Reading substitutions in a nanobody against a DUF86 protein

The starting design is a nanobody of 117 residues, modelled against a mostly helical surface of a DUF86 domain-containing protein from Campylobacterota.

Target sequence: MYDKEIVIDLLHHMIDATEKILHRNRDICSIDDYLQDDNSLMLLDSICMQLIAIGEAVKKIDKETDKKLFKNYTTIPWREVAGMRDILSHHYFDLNAEVVYEVTTEHILNLQTVLKEILNDYP

Starting nanobody sequence: QVQLAESGGGLVQPGGSLRLSCSASGGEFPISRMGWYRQAPGKQRELVASIYFRRGGTTNYADSVKGRFTISRDNVEKRVYLEMNNLKPEDTAVYYCNAIRGFGLYWGQGTQVTVSS

Predicted structure:
């Protein structure tokens, strides 16, 4: 038996993080937009931190639920989401920008939608 | 998980050509982008070329290789090729294939390219 209130709280934090990512990414049109100057690099770093936080929340939810909550929502690669900390690195700005651009433009909206669905389905 | 296997490296004289190949296997989700990075001794890993498997296969090249290197793909086999022409000593490096899939980033083990007389 796992603590449902911890899981609900973590889901809300993940949804909030996806909102921050969408807002911060609103003017990004290319990978190079992340790499223009110190402000753009700070923006990239801030989005990385939100993705890392989402990944850590996935790990915590998997631990709390004995990996049973996310298994029914197979359109999200939860193992890859959980691994965001390992992928993102300050030493490889160009590579981080490529990963972040792919995630933010192609996958973050679907992740948010699925998280809201999980929260709505949660008894 | 996704496994990447590179081949085609070796020793070549300046002005020569090589063709690198990288195949991807494993994983449940489509690969969206594959590419090549290289790392020379004492230097940071740098982008060489990349290609997307969607949206018409957009390519990107480092300025230092434009006009000499060509990246191409085989969507069925999940394979990319790097045709390297007019090779120069400064192209000497370990070349790494990588792939982006969903939230994931995957690397090959690398293949050595040496351009020397």

Residues are numbered sequentially along each chain, not by an antibody scheme. The binder's CDR3 loop lays I100, F103 and L105 against the target, while R33 in CDR1, R54 in CDR2 and R101 in CDR3 form salt bridges with target glutamates. Framework residues Y37 and W107 rest on target L95.

All structures and binding outcomes here are computational estimates, and none has been measured. Each trial alters the parent, meaning the best design so far, and its substitutions carry forward only if the variant becomes the new parent. Substitutions are always in the binder.

1. Q: What does F29S/R55G/G57I do across CDR1 and CDR2? A: Computed binding stays about level, and the parent stands. F29 packs against target T75 and P77, whereas the small serine makes no lasting contact. Positions 55 and 57 have no stable hold on the target before or after. The ring's contact seems to contribute little here, though the other substitutions could mask its loss.

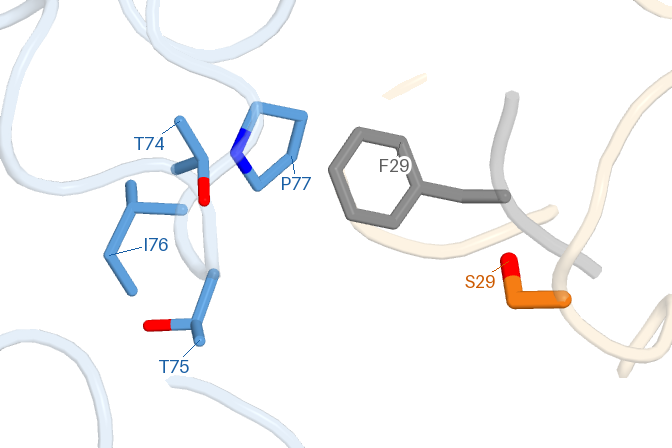
F29S near target T75 and P77, with the old side chain gray, the new one orange and target residues blue. Only one of the repeated predictions is pictured each time, with dashes for its possible hydrogen bonds; only those that persist from model to model count as bonds in the text.

2. Q: How does I100V in CDR3 fare? A: It is predicted to impair binding severely. In the parent, I100 lies against target E98, V99 and E102, and with valine the model cannot place the binder reliably. Valine is only one carbon smaller, which suggests that this spot needs the full reach of isoleucine.

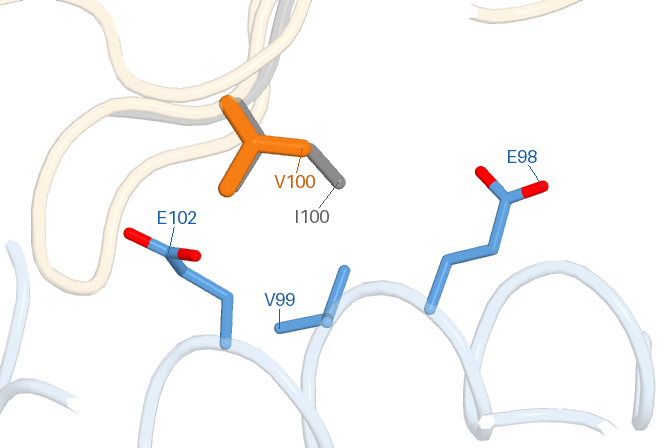
I100V beside target E98, V99 and E102.

3. Q: What follows from R33K/G102L/L105F, spanning CDR1 and CDR3? A: The predicted effect is strongly negative. The parent has R33 paired with target E98, G102 grazing target E80, E102, V103 and H107, and L105 against target I87, L95 and V99. The variant has no dependable pose. Two larger CDR3 side chains may crowd the interface, but no single substitution can be blamed.

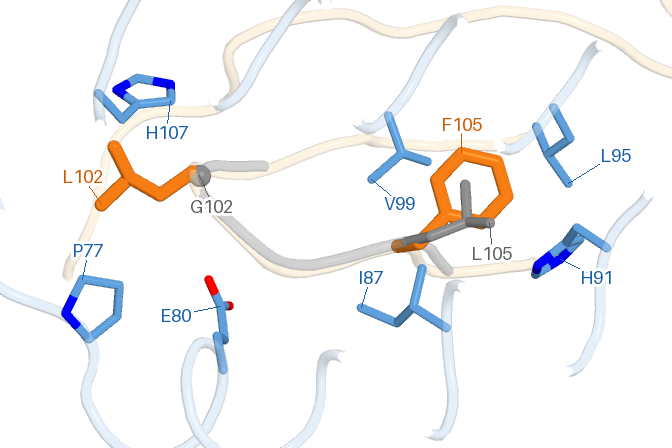
L105F and G102L among target P77, E80, I87, L95, V99 and H107.

4. Q: What about F29S by itself? A: It is predicted to be harmless, with no gain either, so F29 stays. The packing on target T75 and P77 disappears again, this time with no other substitution to compensate. A visible contact can evidently add little to predicted binding.

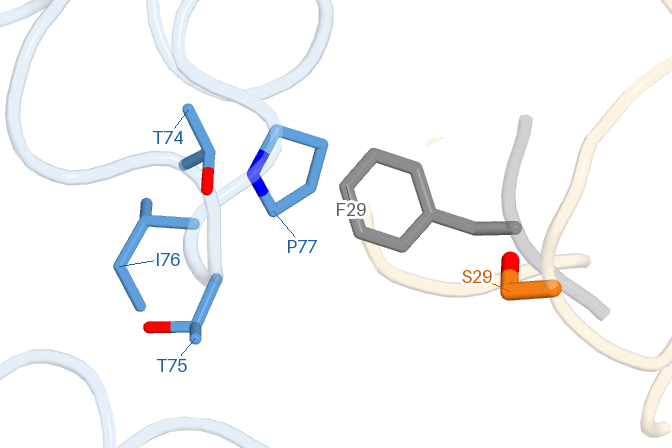
F29S alongside target residues T74 to P77.

5. Q: How does CDR3 take G104I? A: Computed binding goes down steeply. The backbone of G104 hydrogen bonds to target E80, and with isoleucine no convincing pose emerges. Glycine allows close approach and unusual backbone angles, and a branched side chain probably denies the loop one or both.

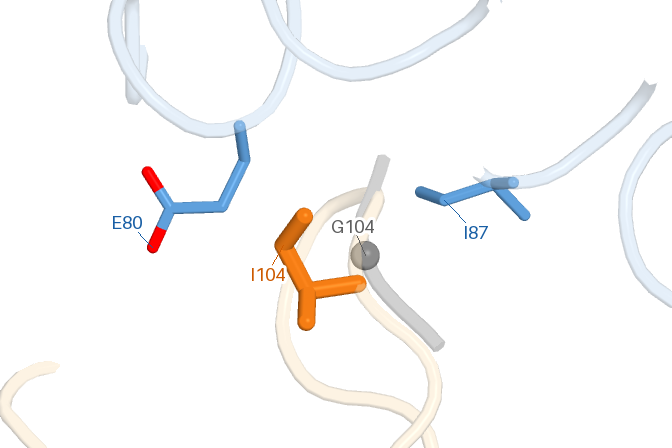
G104I with target E80 and I87.

6. Q: What does Y52R bring to CDR2? A: It is predicted to improve binding, and the variant becomes the parent. The tyrosine only brushes target I31 and E102. Arginine forms salt bridges with target E102 and E106 and packs along E106. A long, positive side chain suits this acidic patch, apparently enough to outweigh the loss of packing between binder L105 and target V99.

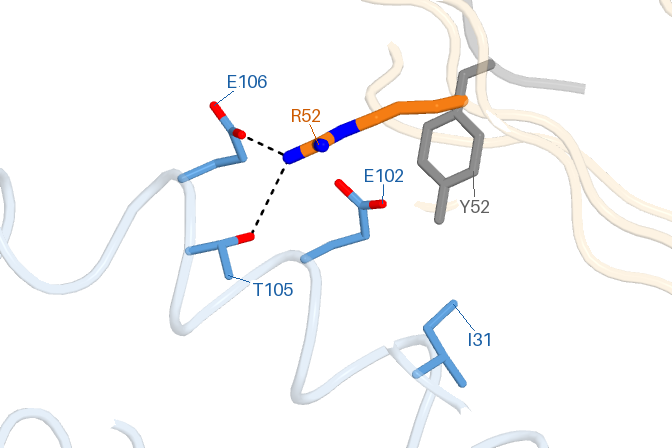
Y52R facing target I31, E102, T105 and E106.

7. Q: What happens with F103Q in CDR3? A: The variant is far inferior by the score. F103 nestles among target P77, E80, V81, M84, V103, H107 and L111, and its backbone hydrogen bonds to E80. With glutamine, the binder's placement becomes uncertain. A flexible, polar side chain is probably a poor replacement for a ring in this largely hydrophobic pocket.

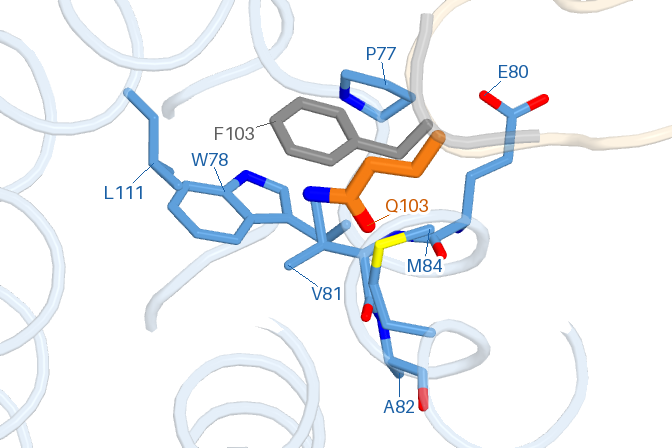
F103Q, laid onto the earlier design's pose, near target P77, E80, V81, M84 and L111.

8. Q: How does R54E/G102Y/F103E play out in CDR2 and CDR3? A: It is predicted to be very harmful. No trustworthy pose remains, so the reasons must be inferred from the parent. R54 has a salt bridge with target E106 that glutamate cannot make, G102 sits close to the target where tyrosine may not fit, and F103E would put charge into the hydrophobic pocket. Any of these could contribute.

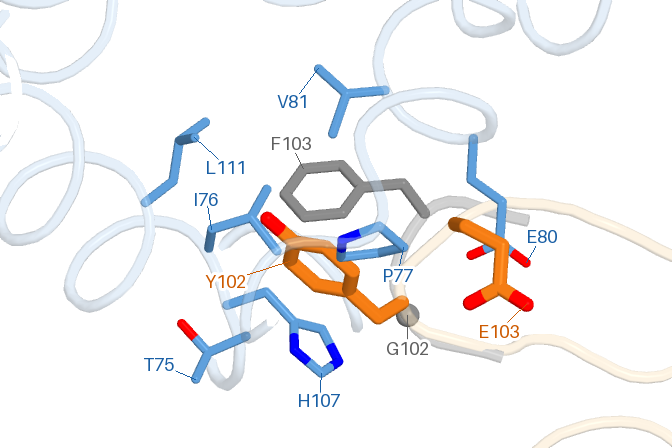
F103E and G102Y, laid onto the earlier design's pose, near target P77, E80, V81, H107 and L111.

9. Q: What does the larger side chain of I100W do? A: Computed binding drops sharply. Isoleucine's packing on target E98, V99 and E102 gives way to an unresolved binding mode. Since both valine and tryptophan do badly, this site seems to demand a particular size and shape, beyond simple hydrophobicity.

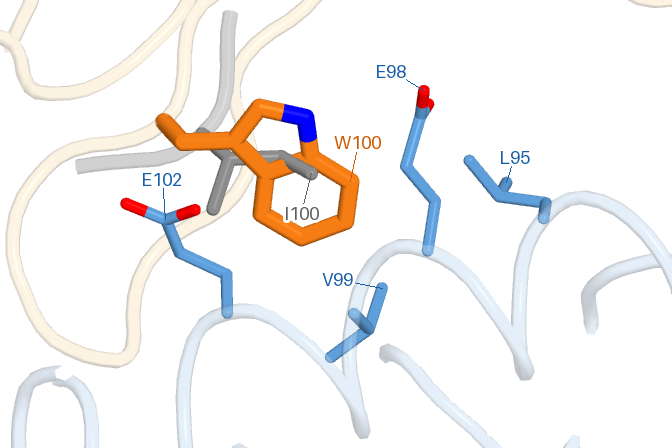
I100W against target L95, E98, V99 and E102.

10. Q: What comes of S50Y in CDR2? A: The predicted effect is negative. S50 hydrogen bonds to target E98, while tyrosine makes only glancing contact with target I31 and E98. Both side chains carry a hydroxyl, but the ring presumably holds it in the wrong place and offers little packing in exchange.

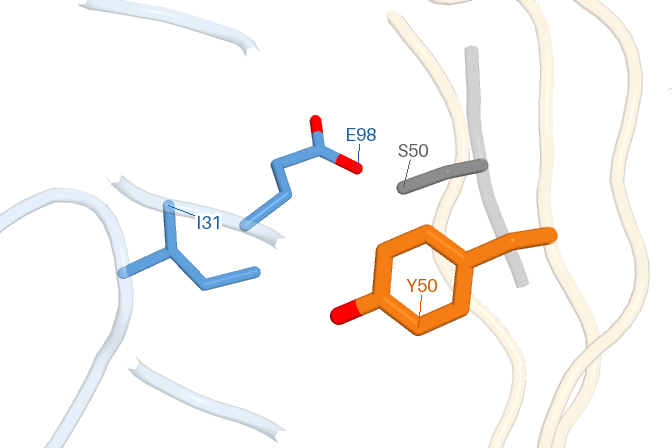
S50Y next to target I31 and E98.

11. Q: And S50Y/R101K/F103V, which adds two CDR3 substitutions to that one? A: This combination is predicted to impair binding greatly. The parent's S50 hydrogen bond to target E98, R101 salt bridge to target E80 and F103 pocket contacts are all at stake, and the model settles on no clear pose. Valine probably underfills the pocket, although its share cannot be separated from that of R101K.

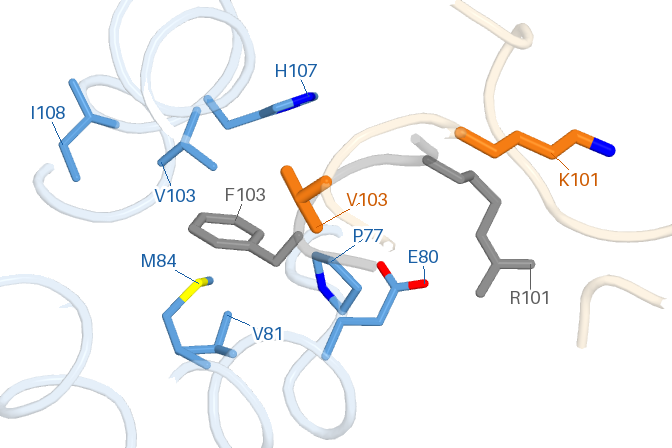
F103V and R101K near target P77, E80, V81, M84, V103 and H107.

12. Q: How does R33Y in CDR1 compare with the parent? A: Computed binding goes up substantially, making this the new parent. R33 lies along target E98 and E102 and forms a salt bridge with E102, whereas tyrosine packs on target L95 and E98. Binder R52 now packs on target I31 and E98 and pairs with E98, giving up its bridge to E106. The hydrogen bonds from binder Y37 and S50 to E98 also go. The gain plausibly comes from the ring covering a nonpolar surface while R52 supplies the charge.

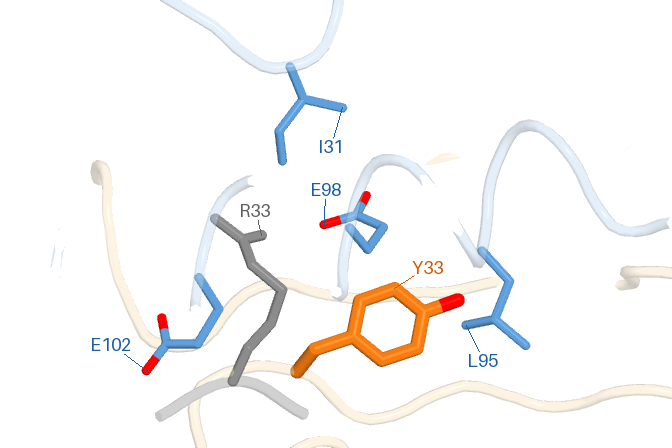
R33Y among target I31, L95, E98 and E102.

13. Q: What is the effect of N98D at the base of CDR3? A: It is predicted to be highly harmful. Binder N98 only skims target L95, but aspartate places a negative charge near target E98. Y33 loses its packing on target L95, and R52 its packing on target I31 and E98. Repulsion probably unsettles this region, and a new contact between binder L47 and target D94 does not make up for it.

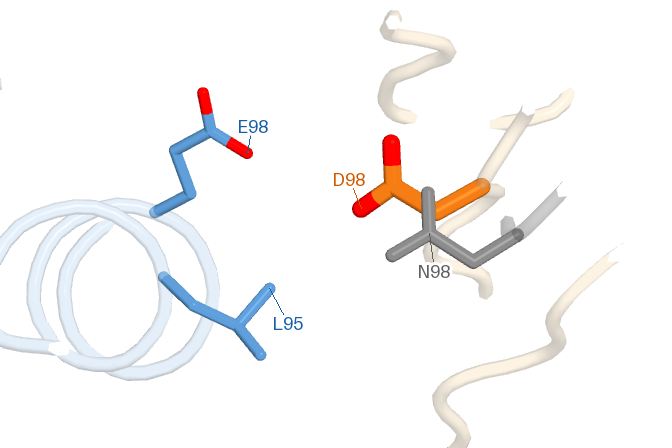
Binder N98D near target L95 and E98.

14. Q: Where does S32Y in CDR1 leave the design? A: It ends up much inferior by the score. Serine both packs on and hydrogen bonds to target E102, which tyrosine scarcely reaches. R52 also loses its packing on target E98, although R54 gains a salt bridge with target E106. The ring is probably too large to sit where serine does.

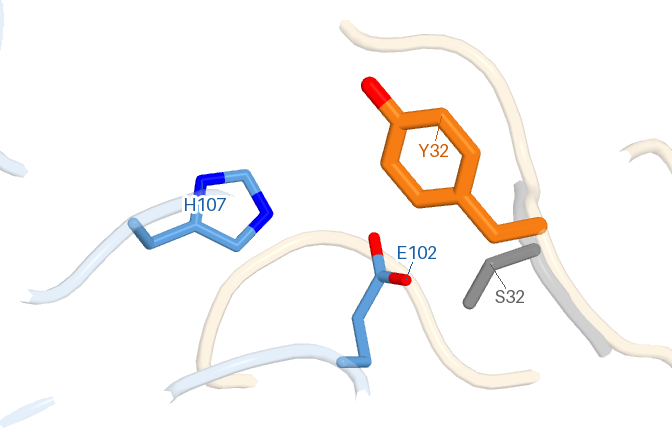
S32Y beside target E102 and H107.

15. Q: What does S32D/Y33F/Y106A do in CDR1 and CDR3? A: The predicted effect is heavily negative. D32 gains a hydrogen bond to target H107 but presses its charge against target E102. F33 keeps the packing on target E98 and loses L95, while A106 gives up the tyrosine's hydrogen bond and packing with target E80. R52 switches from target I31 and E98 to E102 and E106. Repulsion and lost contacts are both plausible causes.

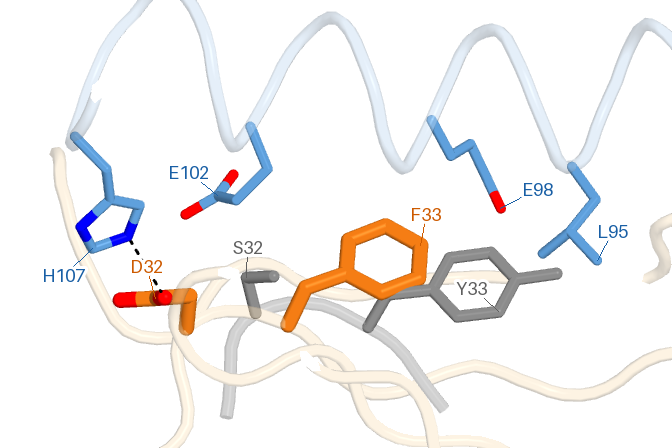
S32D and Y33F with target L95, E98, E102 and H107.

16. Q: How does S32A/R54K/R101K fare, with one substitution in each CDR? A: The set is predicted to be helpful, and all three pass into the new parent. A32 still packs on target E102, without serine's hydrogen bond. K54 keeps the salt bridge to E102 but leaves target E106, and K101 loses the bridge to target E80. F29 gains packing on target H107, while R52 loses packing on target E98 and F103 loses target M84 and its backbone bond to E80. These mostly lost contacts do not explain the gain, and no substitution can be credited alone.

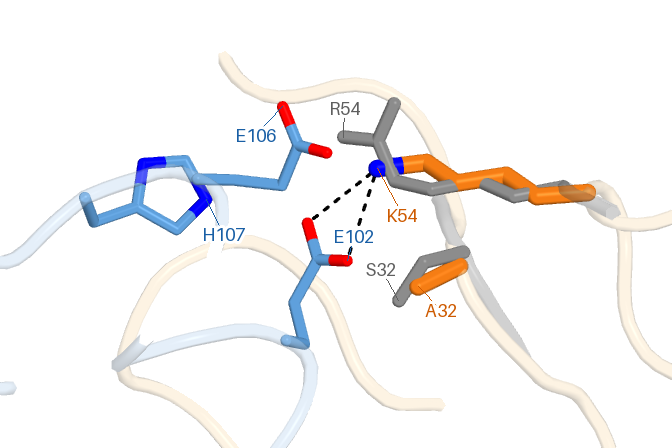
R54K and S32A facing target E102, E106 and H107.

17. Q: What results from F29Y/Y33N/Y106R in CDR1 and CDR3? A: Computed binding goes down a long way. F29 packs on target P77 and H107, but Y29 only grazes T74 and P77. N33 loses the ring's packing on target L95 and E98, and R106 fails to replace the hydrogen bond to target E80, despite its favorable charge. R52 also lets go of target I31 and E98. Losing the ring at 33 is a likely contributor, though it is not isolated here.

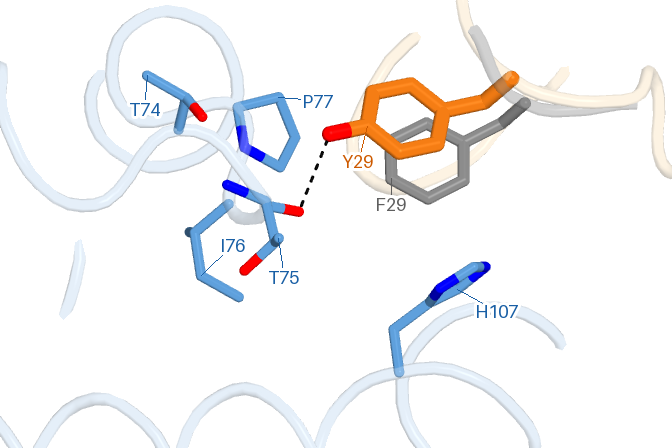
F29Y near target T74, P77 and H107.

18. Q: What does G102K do in CDR3? A: It is predicted to impair binding. Glycine lightly touches target E102, V103 and H107. Lysine packs on target P77 and H107, the very contacts that binder F29 now loses, and forms no salt bridge. It seems to displace a neighbor for little return, which fits the poor results of the combinations with leucine or tyrosine here.

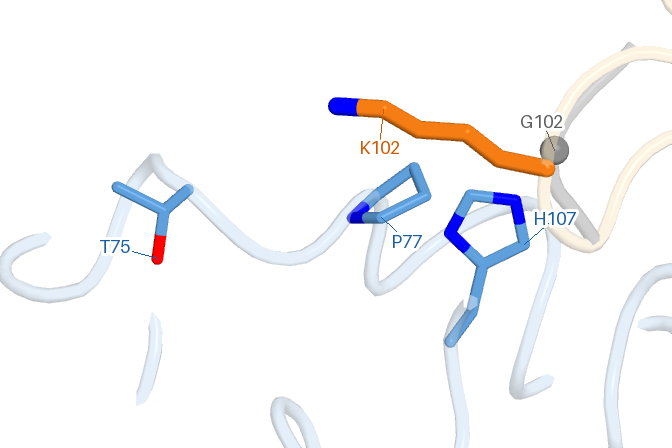
G102K next to target T75, P77 and H107.

19. Q: How does E28Q/Y33N/R55G in CDR1 and CDR2 turn out? A: The variant is markedly inferior by the score. Position 28 stays clear of the target, N33 trades packing on target L95 and E98 for a hydrogen bond to target E102, and G55 loses the arginine's packing on target Y101. As in trial 17, R52 releases target I31 and E98, and framework R45 loses its backbone hydrogen bond to target Y92. The repetition points toward Y33N, although R55G may add to the loss.

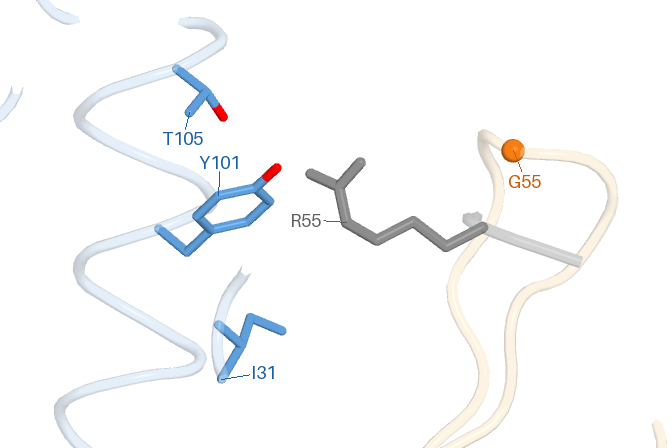
R55G near target I31, Y101 and T105.

The best design overall comes from trial 16 and carries S32A/R33Y/Y52R/R54K/R101K. Its computed binding is far above that of the start, and its interface is modelled with confidence.

Final nanobody sequence: QVQLAESGGGLVQPGGSLRLSCSASGGEFPIAYMGWYRQAPGKQRELVASIRFKRGGTTNYADSVKGRFTISRDNVEKRVYLEMNNLKPEDTAVYYCNAIKGFGLYWGQGTQVTVSS

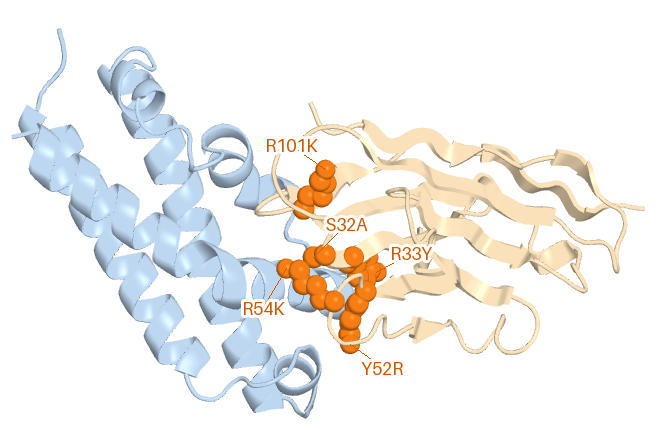
The whole final complex, with the target pale blue, the binder pale orange and the side chains that differ from the start as orange spheres.

The predictions favor a closely fitted, hydrophobic CDR3. Binder position 103 suits phenylalanine in the pocket around target P77, V81, V103 and L111, and position 100 suits isoleucine against target V99. Glycine is preferred at 102 and 104. L105 packs on target I87 and L95, and Y106 hydrogen bonds to target E80, though neither is tested alone.

In the other loops, the predictions favor tyrosine at 33 over target L95 and E98, arginine at 52 reaching the acidic patch, and a small, uncharged residue at 32. Position 54 carries a positive charge toward target E102 in every parent, while the ring at 29 appears dispensable, at least in the starting design.

They disfavor negative charge near target E98 or E102, bulky side chains at binder positions 32, 50, 102 and 104, a smaller or much larger residue at 100, and a polar one at 103. Positive charge alone does not ensure a predicted gain on this acidic surface: arginine is favored at 52, yet gives way to tyrosine at 33.